Mutating a minibinder against a putative acetyltransferase from Cyanophyceae

Target sequence: MTKPQWATLSTEFIAQARQHLHYQAFVAEVAGTIVGSAGGQRFDGLYPWIFSYSDRQYGYIWGIYVEPDYRHRGIATRLTQLTVEHLRGIGCTRVVLNAAPKARPLYQRLGFIDSNLMQLDLNETKLP

Starting binder, 64 residues: GEVFFRRAPPALAERIGEFFIVLDPLRRRRRRRRRDDDDDDDEDDRLYDRVERELRRVFRRARR

Structure prediction before any mutation:
Amino acid sequence: MTKPQWATLSTEFIAQARQHLHYQAFVAEVAGTIVGSAGGQRFDGLYPWIFSYSDRQYGYIWGIYVEPDYRHRGIATRLTQLTVEHLRGIGCTRVVLNAAPKARPLYQRLGFIDSNLMQLDLNETKLP
Amino acid sequence: GEVFFRRAPPALAERIGEFFIVLDPLRRRRRRRRRDDDDDDDEDDRLYDRVERELRRVFRRARR
């Protein structure tokens, strides 16, 4: 099977995350079949490492996905918890993620809160 | 059935990560306001669907 271009571009990114940022994934199985997954890694994006305070070691949770027929059974919650514990174990003190709108209540119940980060899309917006 | 959770072996973890790095930005884009004459939104939706289908195939094959 020919590897799509998007897969080729992402392979290099994830290889770097595995080598340098402790990327790890977890899966949920039912009857030998994977029905969900989540992954996470260190996130070095906002501050130079040497200027970060000890309480600002960020992790990022990539894609939490659960097959539609297996949703609403606590699987996403458990996958998130496992990923958070991995990130805690490698020294992260904060975890961030990009929540799908329907998933926000799940993360809020786990203790995630909105951050102060704001976005402006420069291709869509003209300043007054 | 009973649900089991485990750490993905390295090769599976890498395959999963390749899909999610593409899917995560597309999920963000799907929450944004669409421009009516912007064909990029339709292309992103088609890409999201293709990538999601491939992830499901990885799930099914990795059950071995």

All structures and binding outcomes here are computed predictions, and none has been tested by experiment.

1. The first variant is Ile16Gln + Arg27Thr, both in the binder's first helix. Ile16 rests against the target's Ser37, while Arg27 only grazes target residues Gly63 to Tyr65. Computed binding is much weaker, and the starting design remains the template. The binder can no longer be placed reliably. A polar amide may be a poor substitute for isoleucine against this target strand, but either mutation could be responsible.

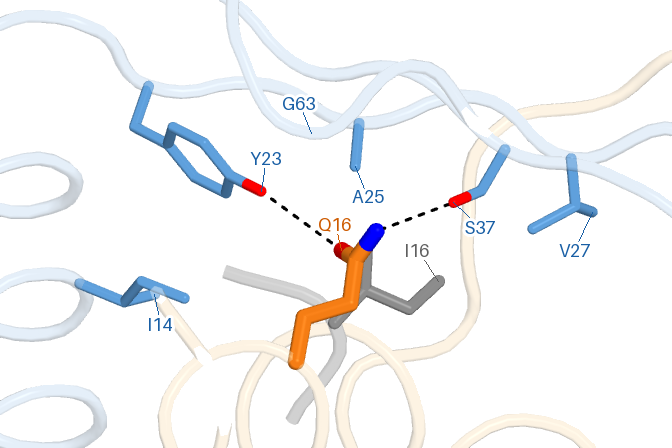
Ile16Gln near target Tyr23, Ala25, Val27 and Ser37, with the old side chain gray, the new one orange and the target's residues blue. In every panel, a dashed line is a polar contact in that particular model; only those that persist from model to model count as bonds in the text.

2. In Phe5Glu + Phe59Tyr, Phe5 on the binder's strand lies among target Ala28, Ile75, Arg78, Leu79 and Leu82. Phe59, in the second helix, covers target Ile34 to Ser37, Tyr65 and Glu67. The variant is predicted to bind about as well as the template, which stays. Glu5 gives up Ile75 and Leu79 but forms a salt bridge with Arg78, while Tyr59 keeps the ring's contacts and hydrogen-bonds to Ser37. New polar bonds may be offsetting lost hydrophobic contact.

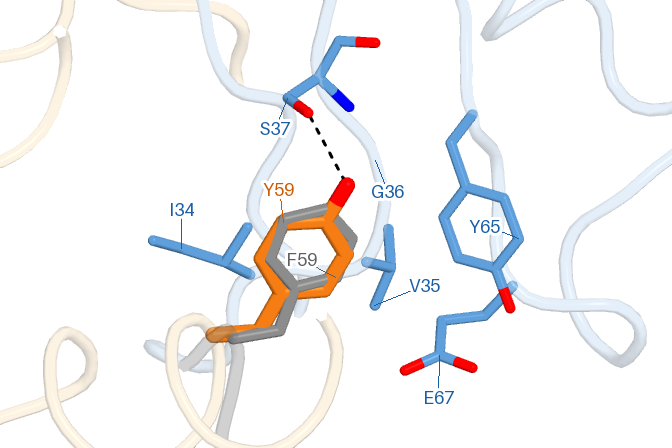
Phe59Tyr with target Ile34 to Ser37, Tyr65 and Glu67.

3. Phe20Thr replaces a ring in the first helix that touches target Ser37, Trp62, Gly63 and Tyr65. Its predicted effect is to strengthen binding, and it becomes the template. Thr20 touches only Gly63, and the binder's Glu52 gains a hydrogen bond to target Tyr65, although binder residues 17 and 18 lose some contacts. Perhaps the ring crowded this spot, and a small side chain lets the helices settle.

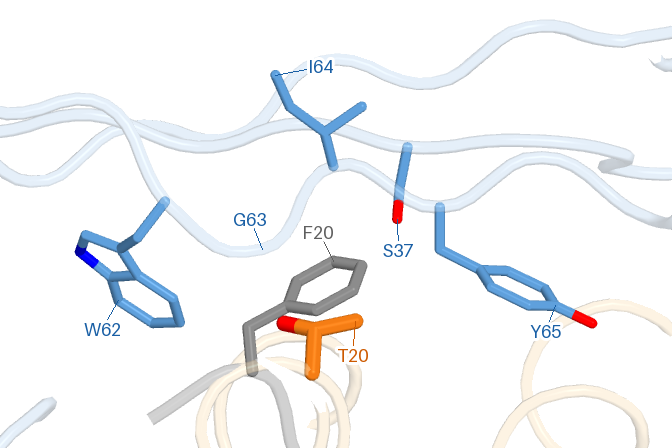
Phe20Thr with target Ser37, Trp62, Gly63 and Tyr65.

4. Arg29Asn + Leu55Ser changes an arginine with no lasting target contact and a second-helix leucine that leans on target Tyr65. Predicted binding under this pair is severely impaired, so the template stays. Ser55 still reaches Tyr65, but the binder's Glu52 loses its hydrogen bond there, and its Leu47 and Val51 come away from target Trp6. I suspect the leucine helps seat the second helix, though its effect is not isolated.

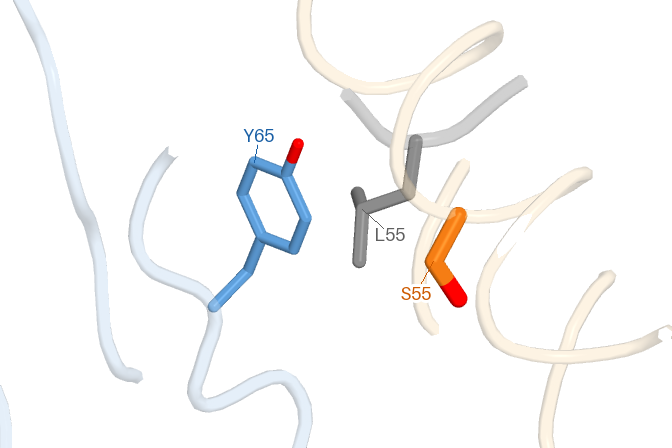
Leu55Ser beside target Tyr65, with the old binder laid onto the new pose.

5. Arg56Met + Phe59Arg also falls in the second helix. Arg56 forms a salt bridge with target Glu67, and Phe59 spreads from target Ile34 across to Tyr65 and Glu67. The prediction flags a large possible loss of affinity, and neither mutation is kept. Arg59 contacts only Ile34, which Met56 just brushes, and the binder's Glu52 and Leu55 leave Tyr65. Removing a charge pair while putting a charge on a largely nonpolar surface probably loosens this helix.

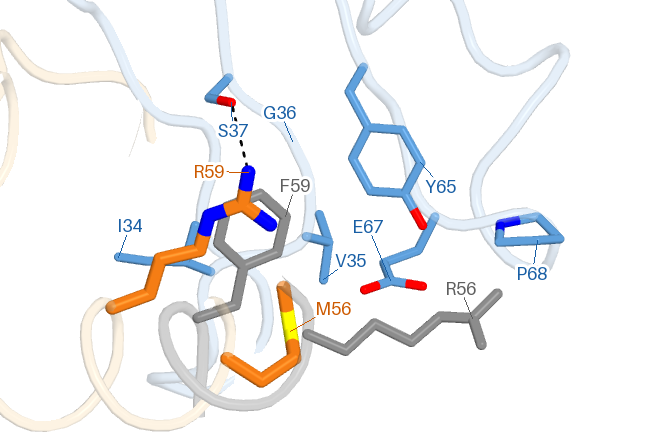
Phe59Arg + Arg56Met with target Ile34 to Ser37, Tyr65 and Glu67.

6. Ala8Asp + Arg63Leu alters two loop residues. Ala8 sits against target Ala25 and shares a backbone hydrogen bond with it, while Arg63 touches target Gly32 and hydrogen-bonds to Thr33. Binding is computed to be far weaker, and the template stands. No dependable complex emerges. Aspartate may be too large and charged for the close approach to Ala25, and leucine has no side-chain donor for Thr33.

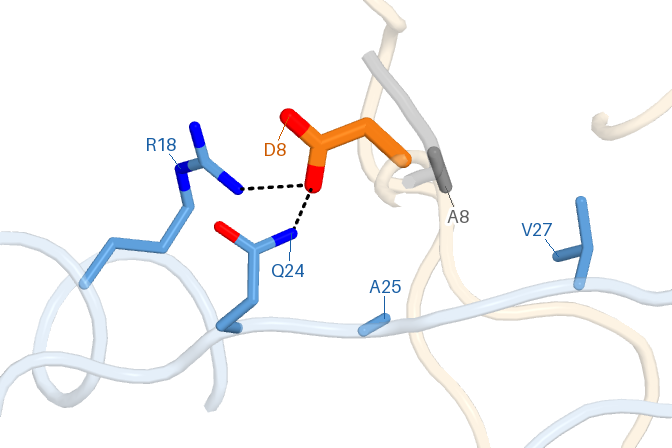
Ala8Asp with target Arg18, Gln24, Ala25 and Val27.

7. Phe5Trp + Arg6Phe sits on the binder's strand. Phe5 occupies the patch around target Leu79. Arg6 pairs its backbone with target Val27 and makes a salt bridge to Glu29. This variant is expected to be much less able to bind, and is dropped. Its position on the target is uncertain. Tryptophan may overfill the patch, or the lost salt bridge may unsettle the strand pairing.

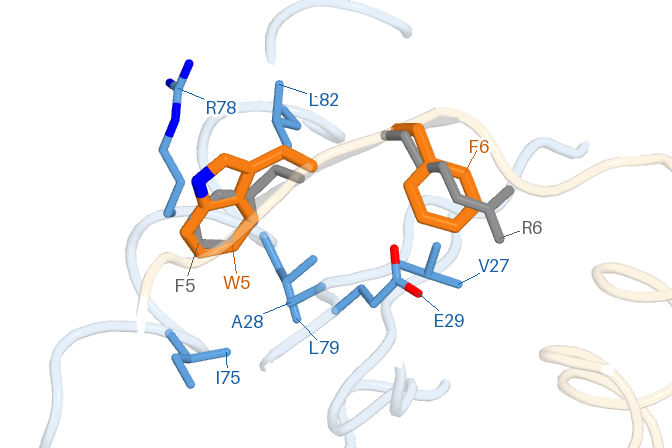
Phe5Trp + Arg6Phe with target Val27, Glu29, Ile75, Arg78, Leu79 and Leu82.

8. Glu18Arg + Arg28Gln returns to the first helix, where Glu18 forms a salt bridge with target Lys3 and Arg28 has no stable partner. What the pair does to modelled binding is strengthen it, making this the template. Arg18 hydrogen-bonds to target Ser10 and Thr11, Gln28 reaches target Asn98, and the binder's Ile21 picks up target Ile14. These gains seem to outweigh the lost salt bridge, though I cannot divide the credit between the mutations.

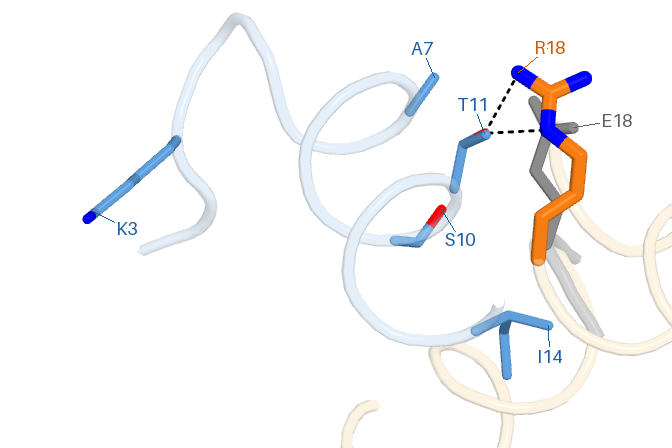
Glu18Arg with target Lys3, Ser10, Thr11 and Ile14.

9. Glu52Phe + Arg56Asp replaces the binder's hydrogen-bond partner for target Tyr65 and its salt-bridge partner for target Glu67. Binding is predicted to be impaired, and the template is retained. Phe52 still lies against Tyr65 but cannot make the hydrogen bond, and Asp56 puts a negative charge beside Glu67. Repulsion and the lost polar bonds could both contribute.

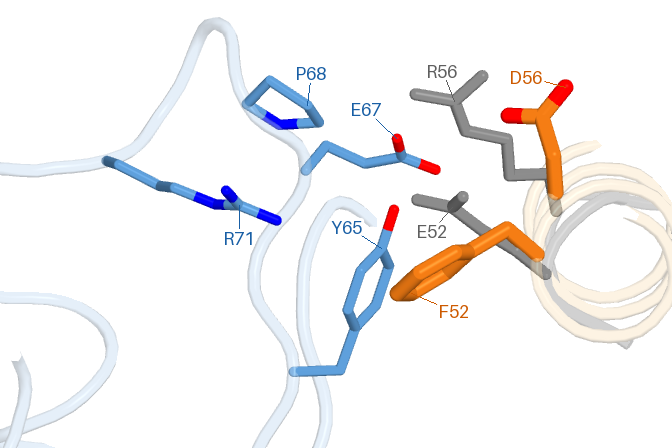
Arg56Asp + Glu52Phe with target Tyr65, Glu67, Pro68 and Arg71.

10. Phe5Val shrinks the strand residue that meets target Ala28, Ile75, Arg78, Leu79 and Leu82. The computed verdict is little or no change in affinity, so Phe5 stays. Valine reaches all of these except Ile75, while the binder's Val3 slips off target Val30. Apparently this patch does not need an aromatic ring.

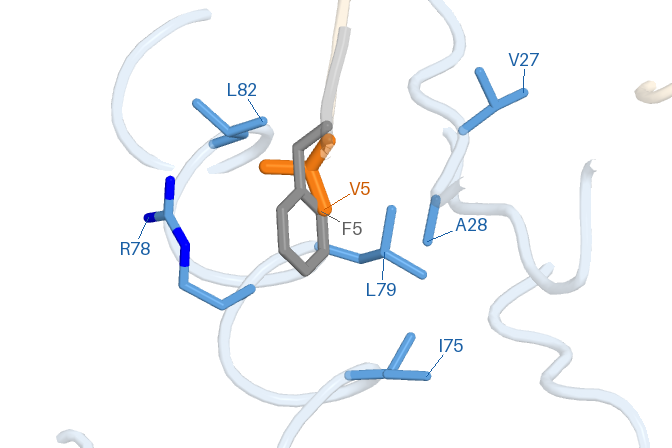
Phe5Val with target Ala28, Ile75, Arg78, Leu79 and Leu82.

11. In Glu14Trp + Arg32Ser, the first-helix Glu14 lies against target Ile14 and forms a salt bridge with target Arg18. Arg32 only skims target Gln119. The calculation gives far weaker binding, and the template holds. The binder finds no convincing placement. Glu14Trp is the likelier cause, since it removes a charge pair and adds bulk at a close contact, but it is not tested alone.

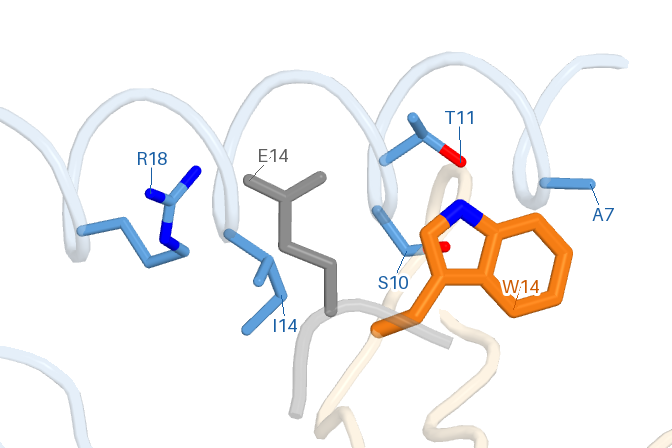
Glu14Trp near target Thr11, Ile14 and Arg18, with the variant laid onto the earlier design's pose.

12. Phe5Leu + Phe59Met exchanges the ring beside target Leu79 and the ring between target Ile34 and Tyr65. The binder is expected to be about as able to bind as before, and the template is unchanged. Leu5 loses only Ile75. Met59 keeps Ile34, Val35, Tyr65 and Glu67 while releasing Gly36 and Ser37. Both sites seem content with aliphatic hydrophobic side chains.

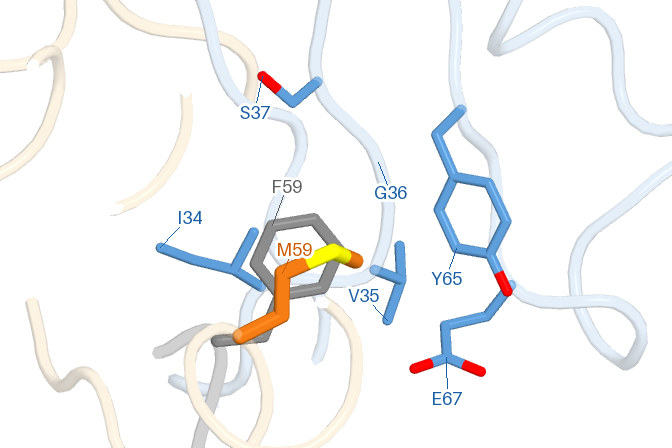
Phe59Met with target Ile34 to Ser37, Tyr65 and Glu67.

13. Glu2Asp + Arg32His involves peripheral residues: Glu2, in the binder's opening loop, brushes target Glu29 and Val30, and Arg32 grazes target Gln119. The pair leaves predicted binding essentially as it is, and is not adopted. Asp2 makes the same glancing approach, and His32 has no persistent contact. Arg32 thus looks dispensable, which adds to the suspicion on Glu14Trp in variant 11.

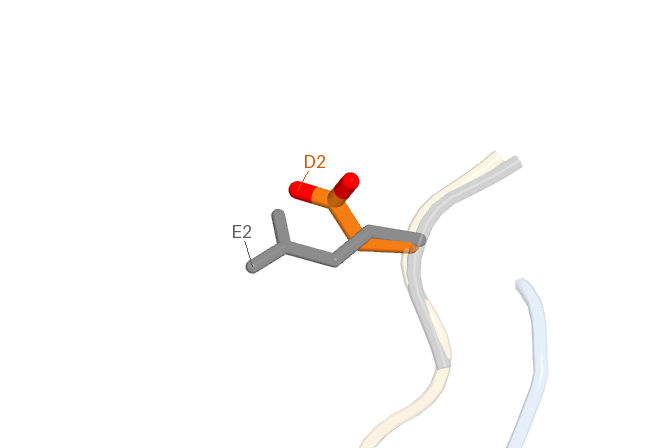
Glu2Asp, with no target residue close enough to be drawn.

14. Ile21Val trims a first-helix residue that sits against target Phe13, Ile14 and Trp62. Modelled binding is preserved, and the template keeps Ile21. Valine holds on to Phe13 and Trp62 and trades Ile14 for Ser10, so the slightly smaller branched side chain appears sufficient.

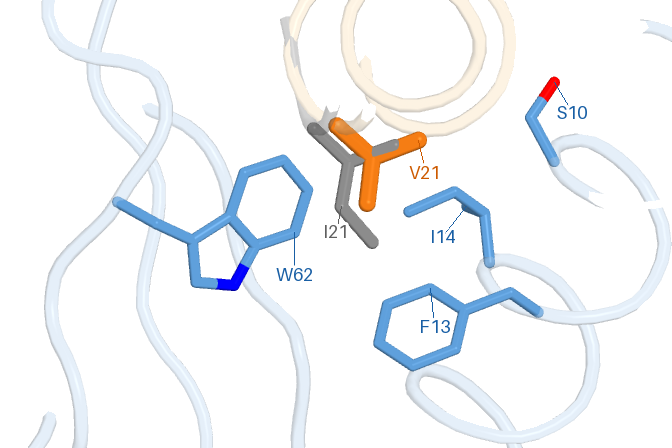
Ile21Val with target Ser10, Phe13, Ile14 and Trp62.

15. Leu23Ile + Arg56Phe changes a first-helix leucine at the fringe of target Tyr65 and the arginine paired with target Glu67. A large possible affinity loss is predicted, and the template stays. No trustworthy binding arrangement is found. Methionine, aspartate and now phenylalanine at position 56 all accompany poorer predictions. That suggests the salt bridge matters, although each comes with a second mutation.

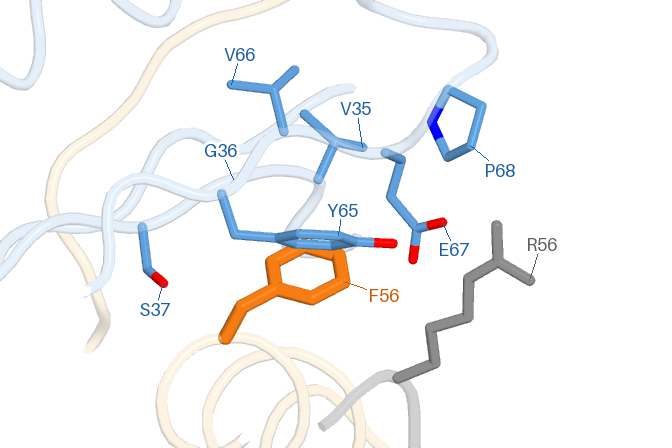
Arg56Phe near target Tyr65, Glu67 and Pro68, with the variant laid onto the earlier design's pose.

16. In Leu12Phe + Ile21Val, Leu12 in the first helix lightly touches target Ile34, and Ile21 meets target Phe13, Ile14 and Trp62. Computed binding is much weaker, so the variant is set aside. Phe12 contacts target Val27 and Ile34, but Val21 retains only Ile14, and the binder's Glu14 and Gln28 lose contact with target Arg18 and Asn98, respectively. Since Ile21Val alone is tolerated, the ring at position 12 probably displaces the helix, perhaps with help from the shorter valine.

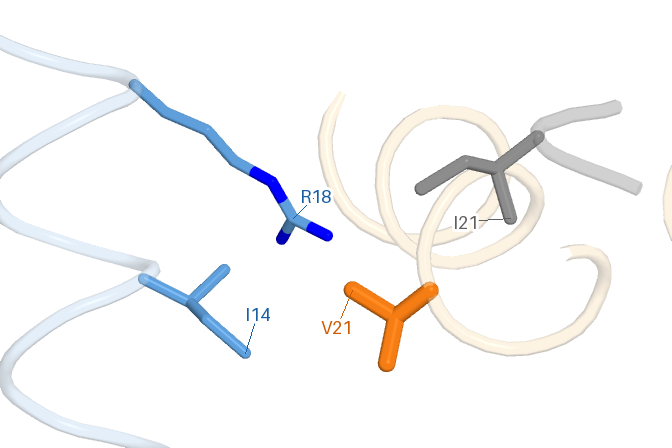
Ile21Val with target Ile14 and Arg18, the old binder laid onto the new pose.

17. Pro25Tyr + Arg31Asp changes a proline within the first helix that has no regular target contact, and an arginine lying against target Pro101. The variant is predicted to be better able to bind, and becomes the template. Tyr25 makes no lasting contact either, and Asp31 stays on Pro101. The gains are nearby: the binder's Arg27 reaches target Ala100 and hydrogen-bonds to the backbone of Asn98, and its Gln28 also bonds to Asn98. Losing the proline may regularize the helix, or aspartate may ease repulsion among the binder's arginines.

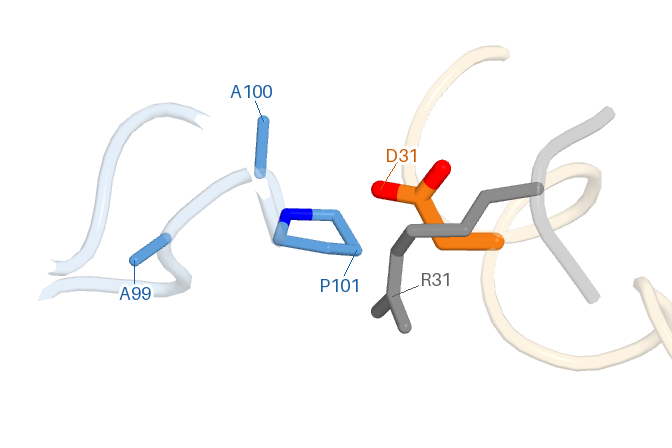
Arg31Asp with target Ala99, Ala100 and Pro101.

18. Arg7Leu replaces a strand residue lying across target Gln24 and Phe26. Its computed effect is to leave binding about where it is, and Arg7 is retained. Leucine touches the same residues, which suggests that the arginine's aliphatic stem matters more here than its charge.

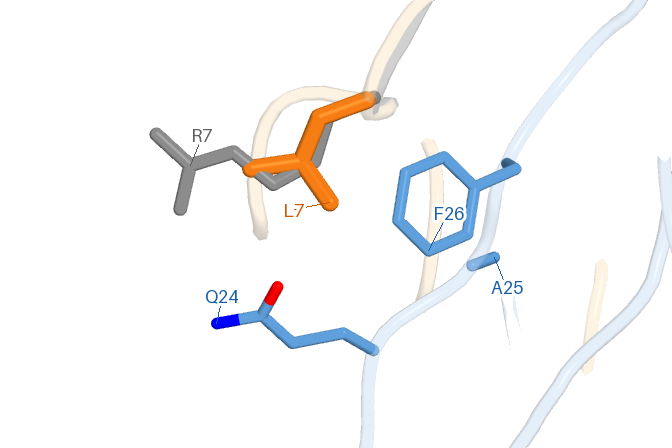
Arg7Leu with target Gln24, Ala25 and Phe26.

The best design is variant 17, carrying Glu18Arg + Phe20Thr + Pro25Tyr + Arg28Gln + Arg31Asp. Its interface is modelled with confidence, and it is predicted to bind far better than the starting design.

Final sequence: GEVFFRRAPPALAERIGRFTIVLDYLRQRRDRRRRDDDDDDDEDDRLYDRVERELRRVFRRARR

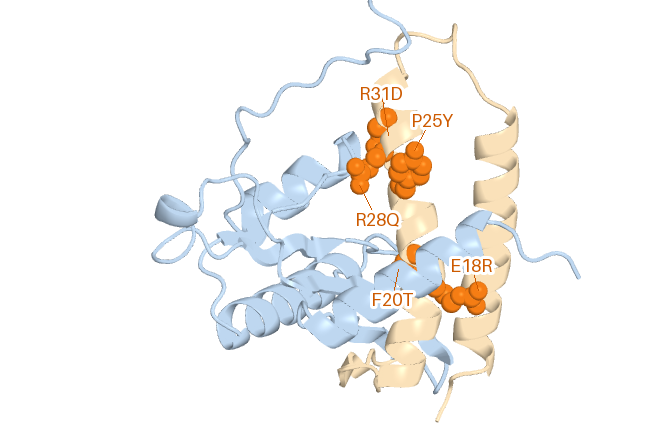
The whole final complex, with the target pale blue, the binder pale orange and the side chains that differ from the start as orange spheres.

The predictions favor a binder whose residues 4, 6 and 8 pair through their backbones with target Glu29, Val27 and Ala25. Position 5 accepts phenylalanine, leucine or valine beside target Leu79, and even glutamate paired with Arg78, at least alongside Tyr59. Position 7 takes arginine or leucine. Variants with Trp5 + Phe6 or with Asp8 fare badly.

In the first helix, the clearest preference is for threonine over phenylalanine at position 20, facing target Gly63. Isoleucine or valine suits position 21, against target Phe13 and Trp62. The favored designs keep Leu12, Ile16 and the Glu14 salt bridge to target Arg18. They also bring the binder's Arg18 to target Ser10, and its Arg27 and Gln28 to target Asn98, with Tyr25 and Asp31 nearby. Large rings at 12 or 14 and a polar residue at 16 look best avoided.

In the second helix, the predictions favor hydrophobic Leu47 and Val51 at target Trp6, Glu52 and Leu55 at target Tyr65, and a positive charge at 56 for target Glu67. Position 59 accepts phenylalanine, tyrosine or methionine, whereas arginine there, serine at 55 and aspartate at 56 all appear in designs predicted to bind less well. Most of these warnings come from paired mutations, so they are less certain than the preference at position 20.